The starting design was a 63-residue, three-helix minibinder set against a tick transposon protein from Ixodidae, possibly just one domain of it.

Target sequence: MQEFLELQTKRRLQSHETIVEYMYSKNAILNKAPYRLAEEERISLILSGIEDDTWAHPLAAQLCGTVTELIDRAALLDARRRTTLCAENDKKPSSSTASRGQG

Starting binder: NSAEEIEKQVEKMIKLAEEEAERFKKSKLFQGYSPEEQAKRLAALKNFSKSMISHFLEEKANQ

Predicted complex (target, then binder):
């Protein structure tokens, strides 16, 4: 009982890990509870450990009913963030269509 | 006293639960939810606390 509560309370999103790593790790800790936690309880406990403001708006827009759904949405949002940062690279293929404007 | 030790542990569990709920309420993630979703998220935390306390008391009854 106390051992589980200490693990649960201490497990929060760290700056050096991905949100998906956090969510899987937190849910694994929640599986150690002395009884099976409801999905809504798991979701709230996972979210309560997220203090990173950059996740606030994207995750608040995701109304998930299960932990699996929450992780799937977080994974897509995380991939989107990385793609957006990479998209600032100025790599744009020129499609050159022969344009025959009147000279 | 065993009864006093159990009561102190329950008080500690309640205090930890209240502190966690307050921390969550201050987060920008929580504040981004609608009032209906906020209530649902807090009710889930409260239900977790109640279930943990009930289970702890049940464990002690089986000692």
């Amino acid at each position: 009982m106390q051992e589980f509560l200490e693990l649960q309370t201490k497990r929060r999103l760290q700056s050096h890990e991905t949100i998906v790593e956090y969510m899987y790790s937190k849910n694994a800790i929640l599986n150690k509870a002395p009884y099976r936690l409801a999905e809504e309880e798991r979701i709230s406990l996972i979210l309560s450990g997220i203090e990173d403001d950059t996740w606030a708006h994207p995750l608040a827009a995701q109304l998930c009913g299960t932990v699996t759904e929450l992780i799937d949405r977080a994974a897509l949002l995380d991939a989107r963030r990385r793609t957006t940062l990479c998209a600032e690279n100025d790599k744009k293929p020129s499609s050159s269509t022969a344009s025959r404007g009147q000279g | 006293n065993s009864a006093e030790e159990i009561e102190k542990q329950v008080e500690k569990m309640i205090k930890l639960a209240e502190e966690e709920a307050e921390r969550f309420k201050k987060s920008k993630l929580f504040q981004g939810y609608s009032p209906e979703e906020q209530a649902k998220r807090l009710a889930a935390l409260k239900n977790f606390s109640k279930s943990m306390i009930s289970h702890f008391l049940e464990e002690k009854a089986n000692q």

Binder helix 1 ran past the target's N-terminal helix, while helix 2 and the following loop covered target Leu47, Ala56, Leu59, Ala60 and Leu63. From helix 3, binder Phe48 and Met52 reached a largely nonpolar patch around target Phe4, Leu5 and Tyr35. All structures and outcomes here were computed, and nothing was measured experimentally.

## Candidate 1: Glu20Gln + Tyr33Phe

Binder Glu20 hydrogen-bonded to target Ser48, and Tyr33 lay against target Leu47, Ala60 and Leu63. The pair was predicted to stabilize the complex and became the parent sequence.

Gln20 kept its bond, added one to target Gln8 and touched Thr9, while Phe33 stayed on target Leu47 and Ala60. An amide can both donate and accept hydrogen bonds, and dropping a hydroxyl may suit a nonpolar patch, so either edit could have helped.

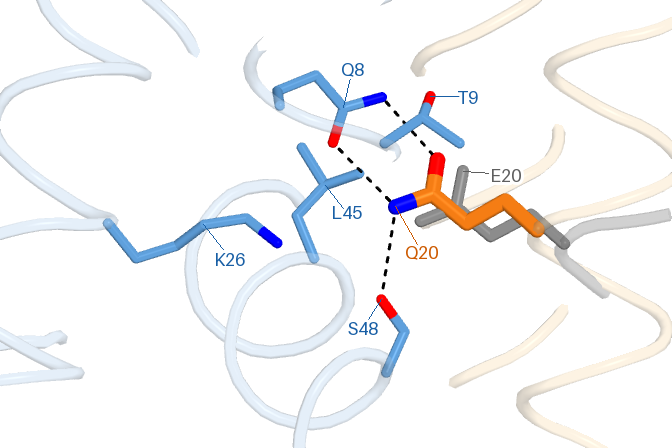
Glu20Gln near target Gln8, Thr9 and Ser48, with the old side chain gray, the new one orange and target residues blue. Each close-up shows one of several predicted models, with close polar atoms joined by dashes; the text follows the consensus of the predictions, so the two can differ.

## Candidate 2: Phe24Tyr + Phe33Tyr

Both binder rings touched target Leu47, with Phe24 also on Ser48 and Phe33 on Ala60. This candidate ranked worse.

Tyr24 kept the same neighbors, but Tyr33 traded target Leu47 for Leu63. Neither hydroxyl found a hydrogen bond to the target, which may have made burial costly.

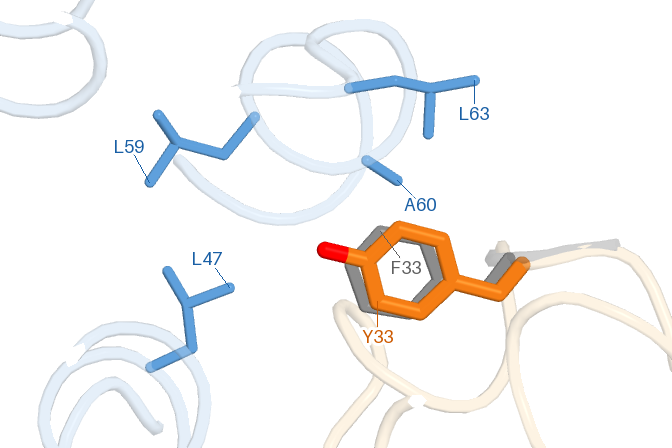
Phe33Tyr among target Leu47, Ala60 and Leu63.

## Candidate 3: Met13Gln + Leu16Val + Arg41Ile

Binder Met13 covered target Met1 and Leu5, Leu16 met target Leu5, Glu6 and Thr9, and Arg41 hydrogen-bonded to target Ser44 and the Glu40 backbone. Together the edits were predicted to destabilize the complex.

Gln13 lost target Met1, Val16 held only Thr9, and Ile41 exchanged the hydrogen bonds for contact with Leu63. Binder Gln20 also lost its bonds, suggesting that helix 1 had loosened.

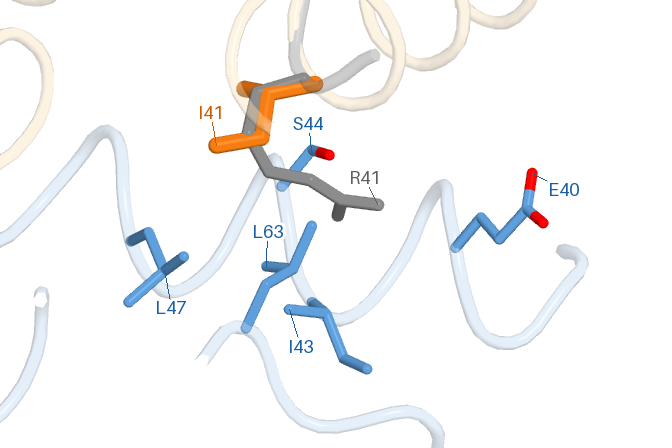
Arg41Ile beside target Glu40, Ser44 and Leu63.

## Candidate 4: Phe48Ile + Ser51Phe

Binder Phe48 sat among target Phe4, Leu5, Gln8, Leu37, Glu41 and Leu45, and Ser51 rested on target Tyr35. The result ranked below the parent sequence.

Ile48 no longer reached target Phe4, Leu5 or Gln8, and Phe51 found no new partner. The smaller, branched side chain probably underfilled the pocket.

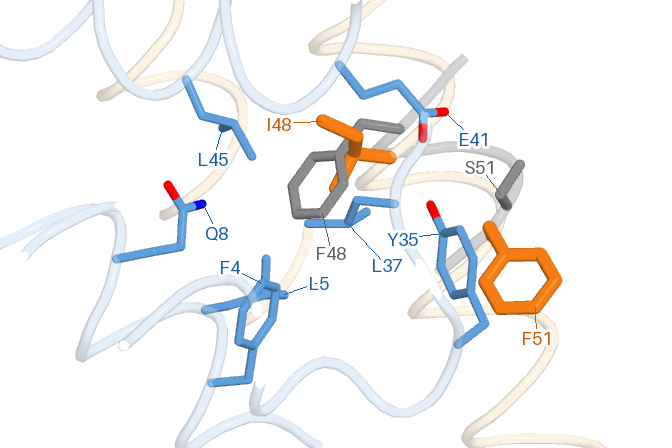
Phe48Ile + Ser51Phe with target Phe4, Leu5, Tyr35 and Leu37.

## Candidate 5: Leu16Thr + Leu29Tyr

Binder Leu16 lay along the target's first helix, and Leu29 nestled among target Leu47, Ile50, Ala56, Leu59 and Ala60. This version ranked far worse.

Thr16 hydrogen-bonded to target Gln2 but left Glu6 and Thr9. Tyr29 reached target Trp55 at the expense of Ile50 and Ala60, perhaps because a rigid ring fitted this hollow poorly.

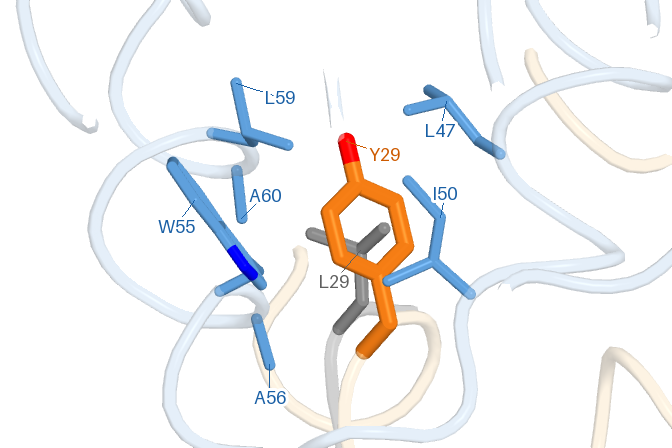
Leu29Tyr among target Leu47, Ile50, Trp55 and Ala60.

## Candidate 6: Arg41Gly + Leu45Ile

Binder Arg41 bonded to target Glu40 and Ser44, while binder Leu45 touched target Ser44 and Leu45. The prediction was a less stable complex.

Gly41 retained only the backbone bond to target Ser44, and Ile45 lost target Leu45. Besides thinning the interface, glycine may have weakened helix 3.

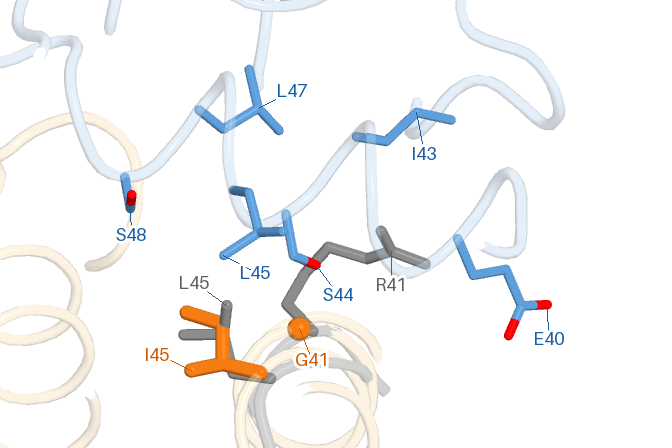
Arg41Gly + Leu45Ile facing target Glu40, Ser44 and Leu45.

## Candidate 7: Lys12Gln + Leu45Ala + Asn47Met

Binder Lys12 grazed target Gln2, binder Leu45 covered target Ser44 and Leu45, and Asn47 hydrogen-bonded to target Glu41. The trio ranked worse.

Gln12 had no lasting contact, Ala45 hardly reached target Ser44, and Met47 leaned on target Glu41 without bonding. Lost packing and a lost hydrogen bond were both plausible causes.

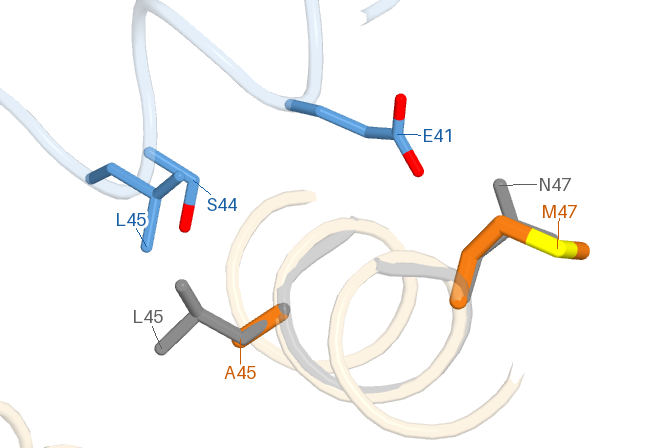
Leu45Ala + Asn47Met opposite target Glu41, Ser44 and Leu45.

## Candidate 8: Phe24Leu + Phe48Ser

Binder Phe24 lay over target Leu47 and Ser48, and Phe48 filled the pocket by target Phe4 and Leu37. Replacing both was predicted to destabilize the complex.

Leu24 preserved its contacts, whereas Ser48 only touched target Glu41 and made a backbone bond to Tyr35. The emptied pocket was the likelier problem.

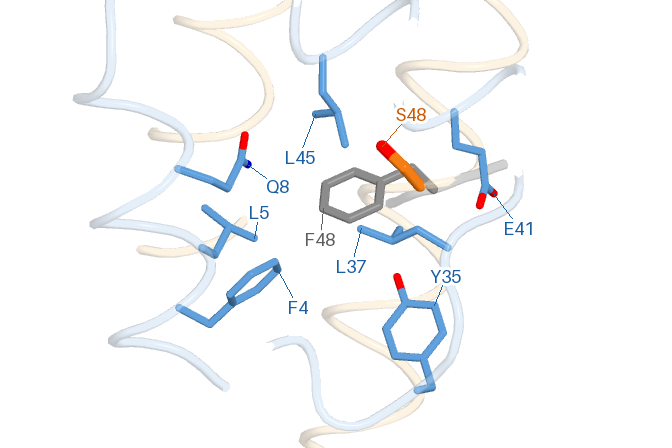
Phe48Ser near target Phe4, Tyr35, Leu37 and Glu41.

## Candidate 9: Phe24Val + Phe48Gln

The same binder rings were edited, one from target Leu47 and Ser48, the other from the pocket by target Phe4. A large drop in rank followed.

Val24 lost target Leu47. Gln48 hydrogen-bonded to target Tyr35 but missed Phe4, Leu5 and Gln8, and binder Met13, Leu29 and Met52 also shed contacts. One new bond apparently could not repay so much nonpolar packing.

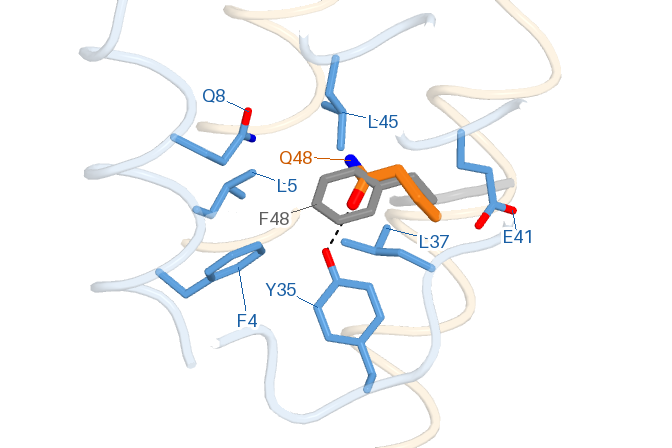
Phe48Gln with target Phe4, Leu5, Gln8 and Tyr35.

## Candidate 10: Arg23Leu + Leu45Glu

Binder Arg23 formed a salt bridge with target Glu51 and bonded to the Thr9 backbone, though it sat near positively charged Arg12. Binder Leu45 touched target Ser44 and Leu45. The candidate ranked worse.

Leu23 kept only target Arg12, and Glu45 merely brushed the surface. Any relief from repulsion was probably outweighed by the lost interactions.

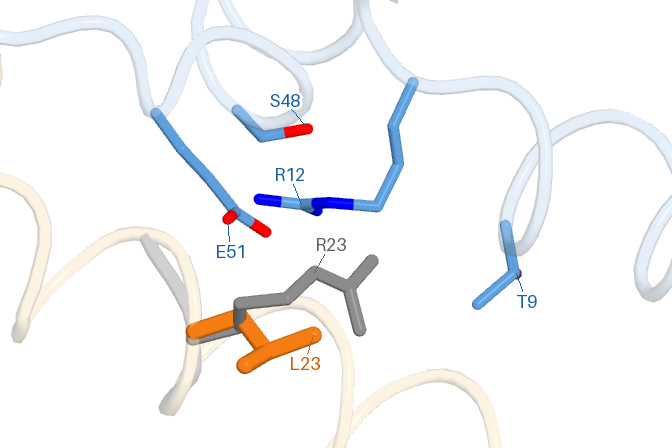
Arg23Leu near target Thr9, Arg12 and Glu51.

## Candidate 11: Leu16Ile + Leu29Asp

Binder Leu16 touched target Leu5, Glu6 and Thr9, and Leu29 occupied the hollow by target Leu47 and Ile50. These edits were predicted to destabilize the complex.

Ile16 lost target Leu5, and Asp29 touched only target Pro58. A short, charged side chain was presumably too costly to bury in the hollow.

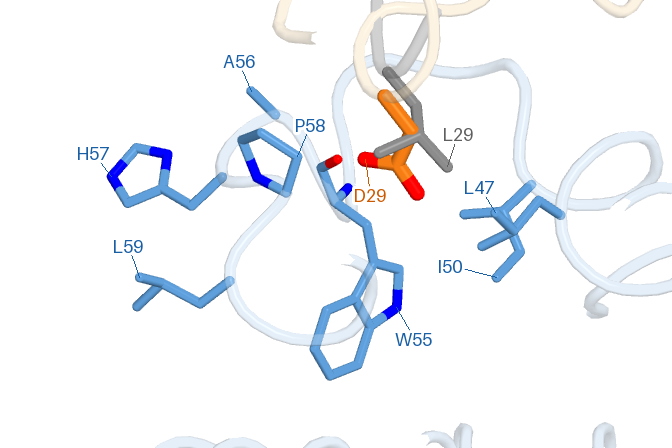
Leu29Asp with target Leu47, Ile50, Pro58 and Leu59.

## Candidate 12: Glu37Asp + Lys40Arg

Binder Glu37 rested on target Leu63, and Lys40 only skimmed target Glu40. The rank was essentially unchanged, so the parent sequence stayed.

Both new residues touched target Leu63, and Arg40 formed a salt bridge with target Glu40. Such bridges may earn little where water competes for the charges.

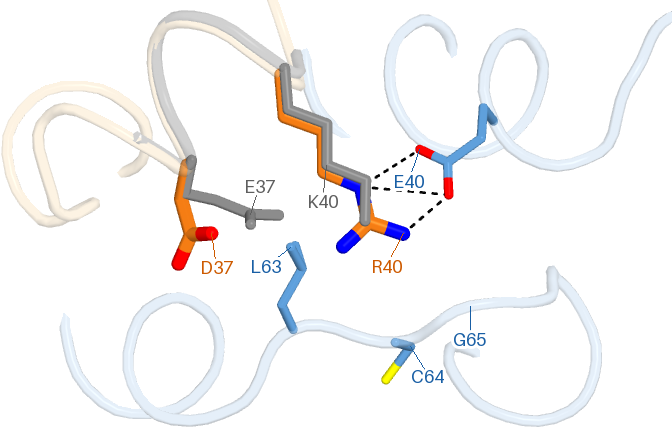
Glu37Asp + Lys40Arg beside target Glu40 and Leu63.

## Candidate 13: Leu16Arg + Leu29Met

Binder Leu16 again started on target Leu5, Glu6 and Thr9, with Leu29 in its hollow. This pair ranked about level with the parent sequence and was not kept.

Arg16 held target Leu5 and Thr9 and bonded to Gln2, while Met29 reproduced all of leucine's contacts. A flexible nonpolar chain seemed to fit where tyrosine and aspartate had not.

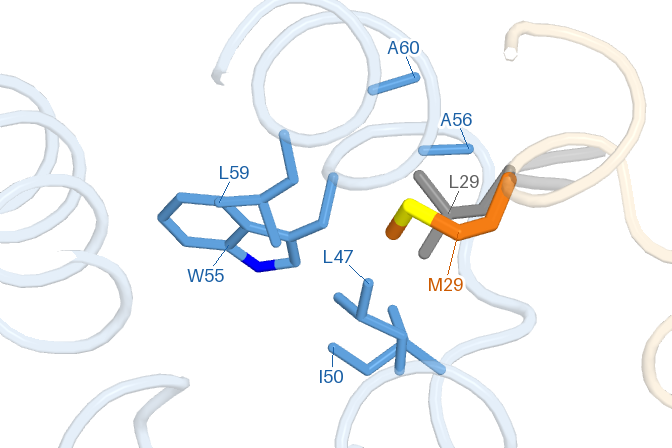
Leu29Met among target Leu47, Ile50, Ala56, Leu59 and Ala60.

## Candidate 14: Gln9Thr + Ser27Thr + Arg41Leu

Binder Gln9 hydrogen-bonded to target Gln2, Ser27 grazed target Ile50, and Arg41 bonded to target Glu40 and Ser44. The combination was predicted to stabilize the complex and became the parent sequence.

Thr9 touched target Gln2 without bonding, and Thr27 met target Glu51. Leu41 kept the backbone bond to target Ser44 and packed against Ser44 and Leu63, the latter now also touched by binder Phe33. Leucine may have completed this nonpolar cluster while suiting the helix better than isoleucine or glycine, though its share was not isolated.

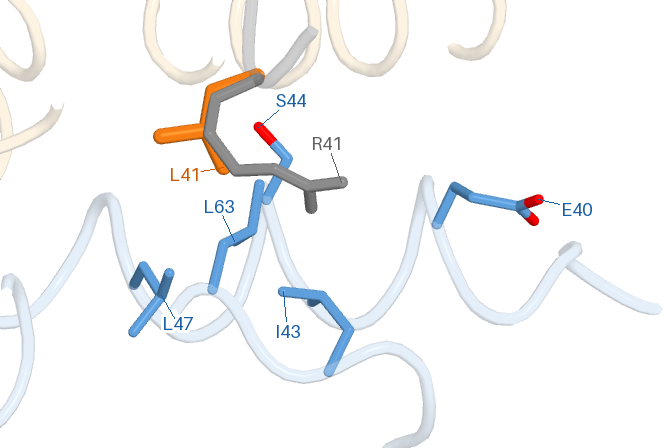
Arg41Leu near target Glu40, Ser44 and Leu63.

## Candidate 15: Glu37Asn + Ser54Ala

Binder Glu37 lay against target Leu63, and Ser54 had no persistent target contact. The candidate ranked better, and both edits were carried forward.

Asn37 still touched target Leu63 and Ala54 remained off the interface, so contacts did not explain the gain. Alanine's preference for helices, or removing a charge near an acidic target surface, may have contributed.

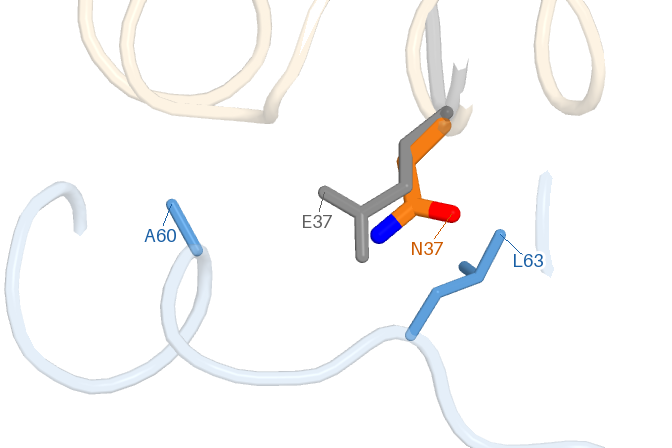
Glu37Asn beside target Ala60 and Leu63.

## Candidate 16: Leu41Tyr + Leu45Phe + Phe48Ile

Binder Leu41 and Leu45 both touched target Ser44, reaching target Leu63 and Leu45 respectively, and Phe48 filled its pocket. The edits were predicted to destabilize the complex severely.

Tyr41 left target Leu63 for Ile43 and Leu47, losing the backbone bond, and Phe45 added target Ser48. Ile48 kept only target Glu41 and Leu45. Extra bulk nearby apparently could not replace the ring in the pocket.

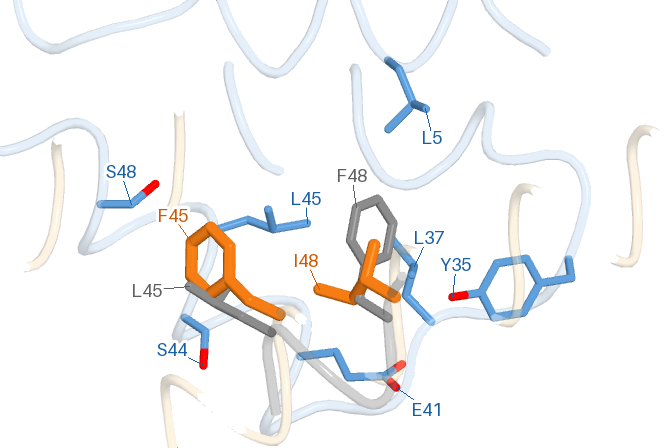
Leu45Phe + Phe48Ile with target Leu5, Leu37, Ser44 and Leu45.

## Candidate 17: Phe33Tyr + Leu41Arg

Binder Phe33 and Leu41 shared target Leu63, with Phe33 also on Leu47 and Ala60, and Leu41 on Ser44. Restoring the starting residues ranked worse.

Both lost target Leu63, although Arg41 touched target Ile43 and Leu47 and bonded to the Cys64 backbone. This supported a preference for nonpolar cover here without separating the two edits.

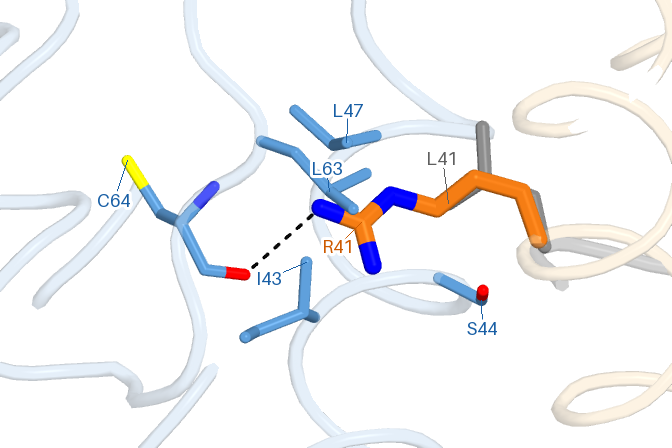
Leu41Arg near target Ile43, Leu47, Leu63 and Cys64.

## What the predictions favor

Candidate 15 was the overall best, ranking far better than the start with a confidently predicted interface. It carried Gln9Thr + Glu20Gln + Ser27Thr + Tyr33Phe + Glu37Asn + Arg41Leu + Ser54Ala.

Final binder: NSAEEIEKTVEKMIKLAEEQAERFKKTKLFQGFSPENQAKLLAALKNFSKSMIAHFLEEKANQ

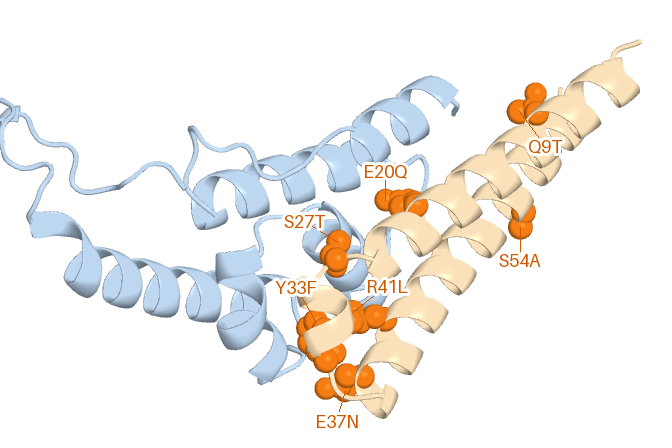
The final complex, with the target pale blue, the binder pale orange and side chains that differ from the start as orange spheres.

Because edits always came in groups, single-position preferences remained inferences. The predictions favored filling two largely nonpolar regions. Around target Phe4, Leu5, Tyr35 and Leu37, that meant an aromatic ring at binder position 48, supported by Met52 and Met13. From target Leu47 to Leu63, it meant phenylalanines at binder positions 24 and 33, leucine or methionine at 29, and leucine at 41. Binder Leu45 packed between the regions.

Polar side chains were favored where they had partners: binder Gln20 with target Gln8 and Ser48, and binder Arg23 with target Glu51. The changes to avoid were shrinking binder Phe48 or Leu45, putting a ring or charge at 29, and adding hydroxyls to the rings at 24 and 33. New hydrogen bonds generally did not make up for lost nonpolar packing in these predictions.